The target is plasmid stabilization protein, from unclassified Novosphingobium.

Target sequence: MHEVRISRQAQADLEEIQLRSLTEFGAPTTRAFMAGFDDIFARLKMYPLVGRVRPEYGRNVRSCLRAPYLVLYRFEADIVSIQRILHSSRRTEPLGKGEP

Starting nanobody sequence: QVQLQESGGGLVQAGGSLRLSCAASEHKFRPYTLGWFRQAPGKEREFVAAINVFSGNTYYADSVKGRFTISRDNAKRTQYLQMSSLKPEDTAVYYCAASSSVDGPTDEERYDYWGQGTQVTVSS

Predicted complex (target, then binder):
């Protein structure tokens, strides 16, 4: 139904998460953990308004939790754009403008 | 602009093997999904294989399942298509493609970036 796209910054976030996980837990655990983000994205494809509204991150920003990470996304023009994937311990920052 | 470039195509006898490679022009190019498609003369372009960059999950067309393997070297950011037990009906131009979309790995409409293609010819 709706398209789910990953921004360039969120792709970089996923790469950092993958590298950290490989270092701490090894490849099999990391592959399983990274696949869990696909479950979040599949839910957002079906239910793009399910995430908590997060105006502190910017206009039309919502979030879903995949502990310990917070998935920040926008839903505009029938497209779900994954903007950031942040560890829950990080400071709150507004999202930048523009999709890479 | 990101440009994708295939290599490794050529002529091979039936039953043989060939490995295709795909590289991107931009070192920081980090797609979510990488794929291979092919187009035989007079036919529509069709899905061959795809891989999710992060989970490693793979997807294959029924016609190639068990014979082709898609993989990615994370360090080199290069994708490969290992083709084995090749048949004359595998003859086609093979395209690598990349997408920032997380869904529809078999749908060519989801792919934003395309290579120019490399010819694979399988003789009897």

Every structure and every binding outcome described here was computed from modelled interfaces; none was measured in the laboratory.

The first variant changes Y to E at position 32, counting straight along the chain. Y32 sits in the first binding loop, CDR1. Its side chain packs against I6, L14 and F41 of the target and hydrogen-bonds to the target's D38. With Y to E at position 32, the binder likely ranks below the running best, which is still the starting design. The model does not settle on a reliable placement for E32, so no new contacts can be read. A likely reason is charge: glutamate is negative, a poor match for a greasy patch with the acidic D38 beside it.

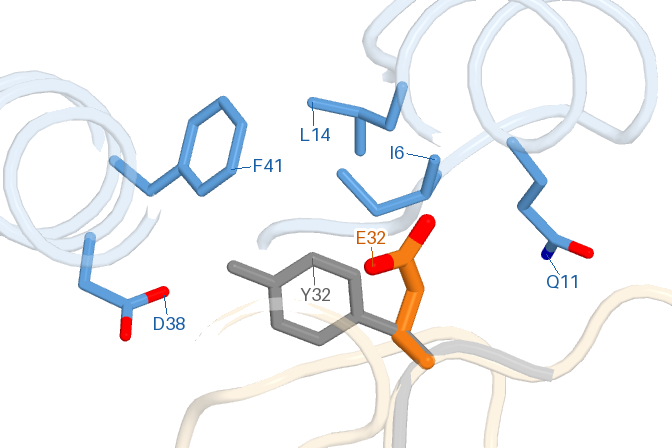
Y to E at position 32, laid onto the earlier design's pose, with the old side chain gray, the new one orange and the target's I6, Q11, L14, D38 and F41 blue. Each close-up shows one of several predicted models, with close polar atoms joined by dashes; the text counts only contacts that most of the models share.

Next comes S to N at position 100, in the long CDR3 loop. S100 hydrogen-bonds to the target's R5, and its backbone pairs with the backbone of I6. For the S to N variant, the predicted binding affinity holds roughly steady, and the starting design remains the running best. N100 keeps the backbone pairing with I6 but hydrogen-bonds to the target's Q11 instead of R5. One polar contact replaces another, which may be why little changes.

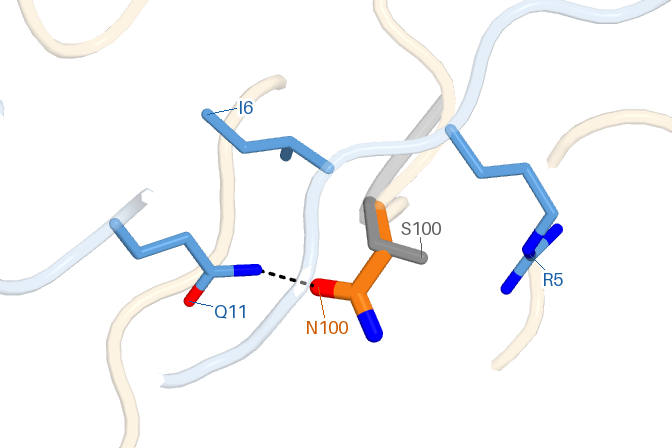
S to N at position 100, with the target's R5, I6 and Q11.

The third variant carries F to R at position 54, in CDR2. F54 packs against the target's Q11, L14, E15 and M34, while its backbone hydrogen-bonds to Q18. Under F to R, predicted binding to the target is worse, and the edit is not kept. R54 has no dependable modelled position, so its contacts stay unknown. Arginine could in principle pair with E15, but it probably cannot replace an aromatic ring against L14 and M34, since it brings a charge to a largely greasy contact.

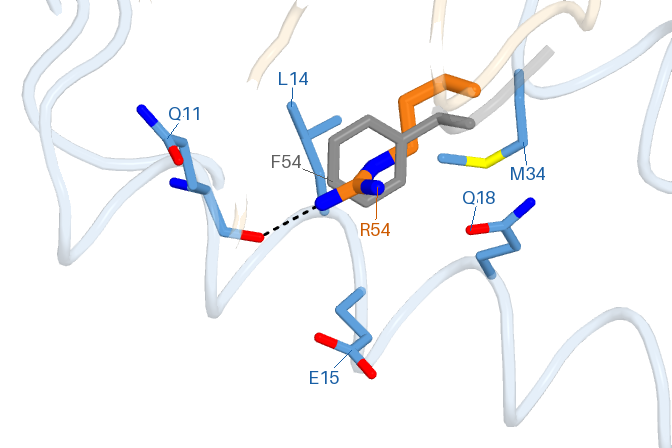
F to R at position 54, with the target's Q11, L14, E15, Q18 and M34.

Position 32 returns, this time as Y to I. The tyrosine being replaced still packs on the target's I6, L14 and F41 and hydrogen-bonds to D38. In our computational screen, Y to I at position 32 was predicted to weaken binding, so the running best stands. Again the model gives no trustworthy placement for the new side chain. Isoleucine is greasy enough for the patch, but it has neither the aromatic ring nor the hydroxyl group that tyrosine offers, and the loss of either or both could account for the result.

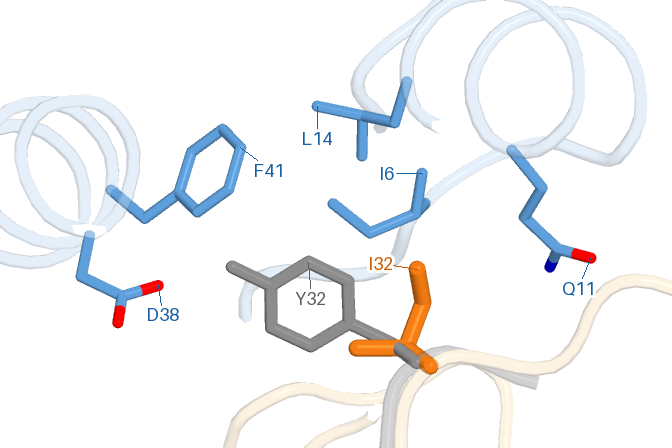
Y to I at position 32, with the target's I6, Q11, L14, D38 and F41.

The next edit is S to V at position 101, in CDR3. S101 makes two hydrogen bonds with the target, one to E3 and one to the backbone of V4. With S to V at position 101, the binder likely ranks below the running best, and serine is retained. V101 is not confidently placed. Valine is close to serine in size but its side chain cannot hydrogen-bond, so losing both polar contacts is a reasonable explanation.

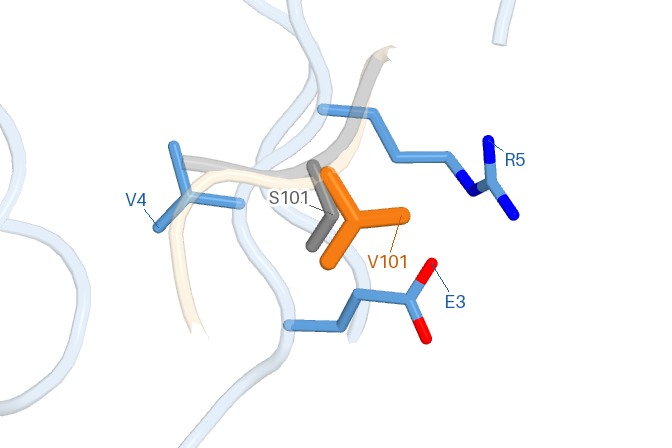
S to V at position 101, with the target's E3, V4 and R5.

Now R becomes S at position 110, near the end of CDR3. R110 packs on the target's E3 and forms a salt bridge with it. For the R to S variant, the predicted affinity holds about steady, and the running best does not change. S110 has no lasting contact with the target. The salt bridge to E3 therefore seems to contribute little by itself, perhaps because a charge pair near the edge of an interface competes with water.

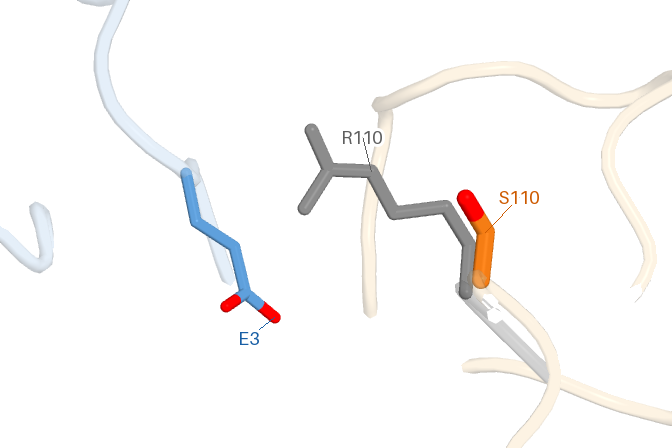
R to S at position 110, with the target's E3.

The seventh variant swaps V for T at position 53, in CDR2. V53 does no more than graze the target's Q18. Under V to T, predicted binding to the target is better, and T53 is carried forward in a new running best. The new side chain still only grazes Q18, and elsewhere the binder's R30 stops packing on the target's E15. These contacts do not explain the gain. Threonine is simply the more polar of two similarly sized side chains.

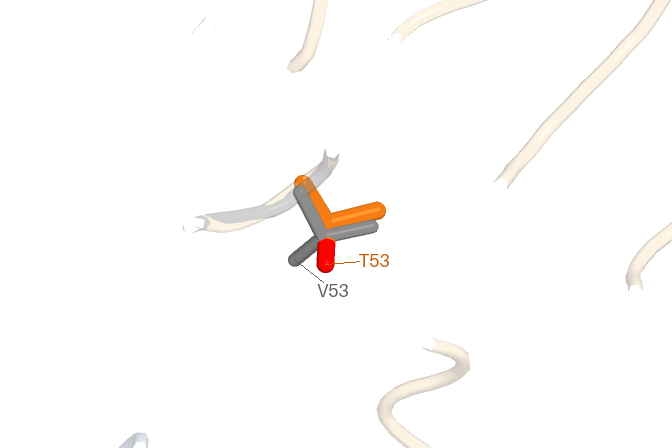
V to T at position 53, where no target residue is close enough to be drawn.

With T53 in place, Y to I at position 32 is tried again. Y32 has the same contacts as before: packing on the target's I6, L14 and F41, and a hydrogen bond to D38. In our computational screen, this edit was predicted to weaken binding by a large margin, and Y32 stays. I32 once more lacks a reliable modelled position. The repeat agrees with the earlier result: greasiness alone does not appear to replace what tyrosine provides.

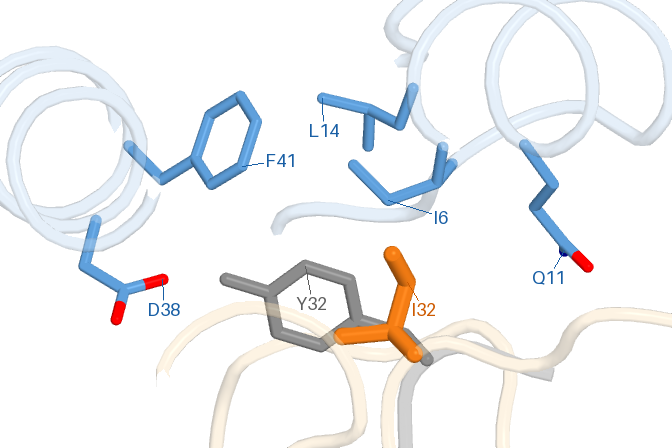
Y to I at position 32 in the design carrying T53, with the target's I6, Q11, L14, D38 and F41.

Position 110 is also revisited, with R to V. R110 packs on the target's E3 and pairs with its charge. With R to V at position 110, the binder likely ranks below the running best, and arginine is kept. V110 just brushes the target's R5, while the binder's D103 gains a hydrogen bond to the backbone of V4. Losing the salt bridge cannot be the whole story, because serine lost it too at little cost. Valine may fare worse because it is greasy and sits among charged groups, though the serine was tested before T53 was added.

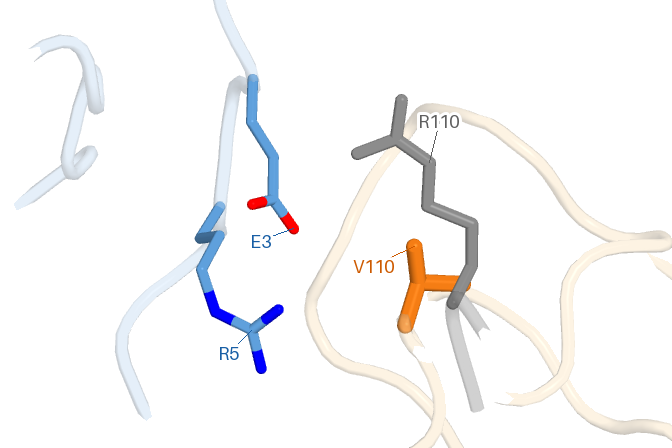
R to V at position 110, with the target's E3 and R5.

The next variant has N to V at position 52, in CDR2. N52 hydrogen-bonds to the target's D38. For the N to V variant, the predicted binding affinity declines, so the running best is unchanged. V52 merely skims D38. Nearby, the binder's R30 gains packing on the target's A12 and E15 but loses a hydrogen bond to Q18; S55 gains a hydrogen bond to D38, and R110 stops packing on E3. Valine's inability to hydrogen-bond to D38 is the simplest explanation, and the gains elsewhere do not seem to make up for it.

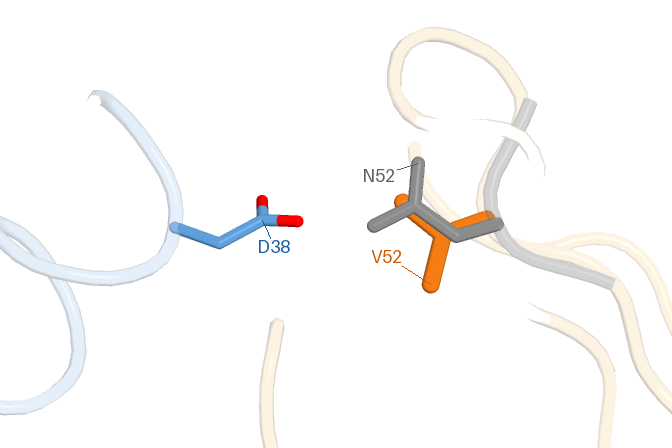
N to V at position 52, with the target's D38.

At position 55, also in CDR2, S is replaced by G. In the running best, S55 packs on the target's A35, and its backbone hydrogen-bonds to R31. Under S to G, predicted binding to the target is far worse, and the serine remains. The model offers no confident position for G55. Glycine removes the side chain that rests on A35 and makes the loop more flexible; either could contribute, but the size of the drop is not explained by the contacts.

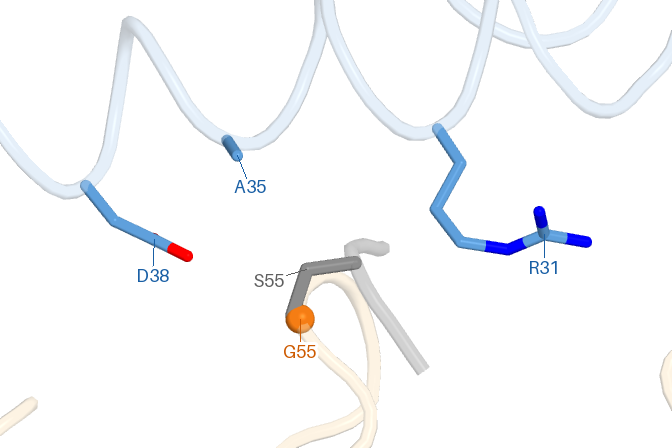
S to G at position 55, with the target's R31, A35 and D38.

Position 32 is tested with another residue, Y to N. The contacts at stake are the packing on the target's I6, L14 and F41 and the hydrogen bond to D38. In our computational screen, Y to N was predicted to weaken binding, and tyrosine is retained. N32 has no clear modelled placement. Asparagine can hydrogen-bond, but it is small and polar, so it probably cannot fill the greasy patch as an aromatic ring does.

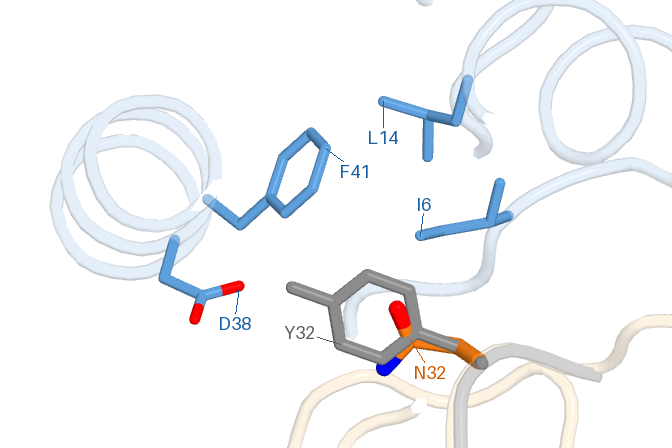
Y to N at position 32, with the target's I6, L14, D38 and F41.

S to N at position 100 now gets a second test, in the design carrying T53. Here S100 already hydrogen-bonds to the target's Q11, and its backbone still pairs with that of I6. With S to N at position 100, the binder likely ranks above the running best, and N100 is carried forward beside T53. Both contacts at position 100 persist. Elsewhere, the binder's Y32 gains packing on the target's D38, and S101 gains packing on E3 and a hydrogen bond to R5. These additions may help, but the same edit made little difference in the starting design, so its benefit may depend on context.

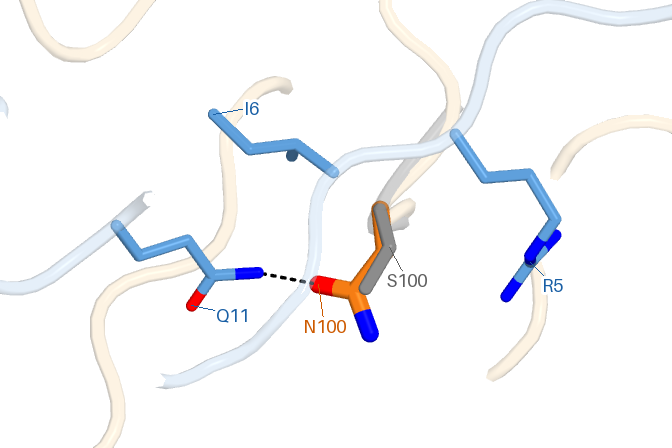
S to N at position 100 in the design carrying T53, with the target's R5, I6 and Q11.

The next edit is P to G at position 31, in CDR1. P31 lightly touches the target's Q11. For the P to G variant, the predicted binding affinity improves, and G31 joins T53 and N100 in the running best. The backbone of G31 now hydrogen-bonds to Q11, and the neighboring R30 packs on the target's Q11, A12 and E15. In exchange, R30 loses its hydrogen bond to Q18, Y32 its packing on D38, and S101 its packing on E3. Glycine is smaller and more flexible than proline, which may let the loop settle closer to the target's helix.

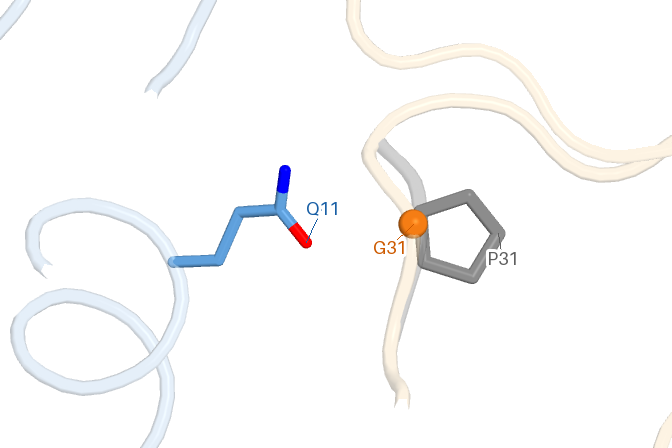
P to G at position 31, with the target's Q11.

Position 52 comes up again, as N to D. In the current running best, N52 only lightly touches the target's D38. Under N to D, predicted binding to the target is far worse, and asparagine stays. D52 cannot be placed with confidence. The edit puts a negative charge near the negative D38, and repulsion between them is the likely cause.

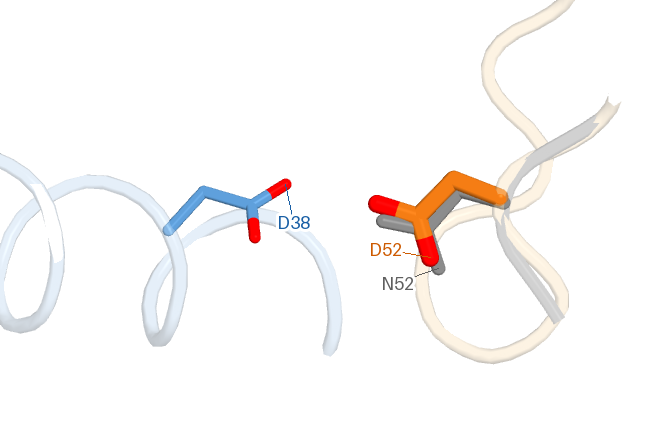
N to D at position 52, laid onto the earlier design's pose, with the target's D38.

The last variant places F at position 52 instead of N, which again has just a light touch on the target's D38. In our computational screen, N to F was predicted to weaken binding, so the edit is dropped. F52 does pack on D38, the binder's S55 gains a hydrogen bond to D38, and N74 gains one to Q18. Against that, S101 loses its hydrogen bond to the target's E3, and the binder's D103 comes near E3, placing like charges together. A greasy ring against an acidic residue is a poor chemical match, which may outweigh the added contact.

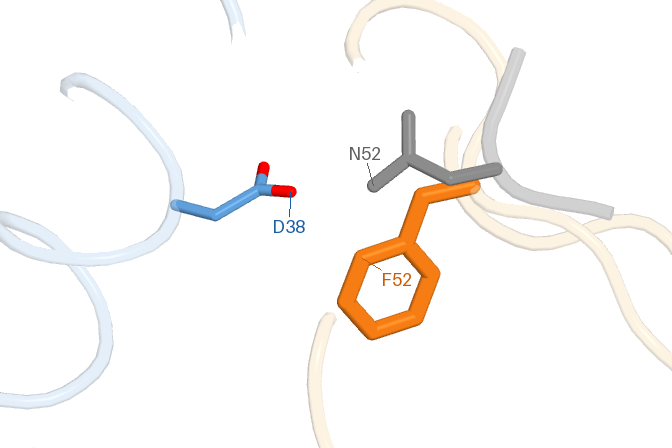
N to F at position 52, with the target's D38.

The overall best is therefore the design with P31G, V53T and S100N, predicted to bind far better than the starting nanobody.

Final sequence: QVQLQESGGGLVQAGGSLRLSCAASEHKFRGYTLGWFRQAPGKEREFVAAINTFSGNTYYADSVKGRFTISRDNAKRTQYLQMSSLKPEDTAVYYCAASNSVDGPTDEERYDYWGQGTQVTVSS

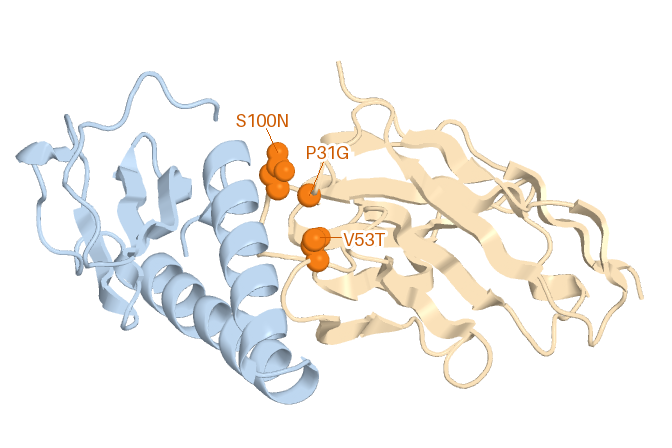
The whole final complex, with the target pale blue, the binder pale orange and the side chains that differ from the start shown as orange spheres.

Taken together, the predictions favor a binder that gives this target a greasy aromatic center with well-matched polar groups around it. Position 32 is the best-tested case. Tyrosine meets I6, L14, F41 and D38, and acidic, greasy and small polar replacements all fare worse, so the site seems to want an aromatic ring and a hydroxyl together. Position 54 appears to need a large aromatic side chain as well, though only arginine was tried there.

Near the target's D38, position 52 favors asparagine: valine, phenylalanine and especially aspartate are all predicted to be worse. Serine is favored at position 55 over glycine, and at position 101 over valine, each on the strength of a single test. Position 110 tolerates serine about as well as arginine, but not valine.

Glycine at position 31 is favored, plausibly through its backbone contact with Q11. Threonine at 53 helps for reasons the contacts do not show, and asparagine at 100 helps only once that threonine is present. The salt bridges from E26 to R8, R30 and R77 to E15, D103 to K45, and D112 to R5 look complementary in the model, but no edit tested them. What to avoid is clearer: negative charge close to D38, charge in the greasy patch, and greasy side chains where the target offers polar or charged partners.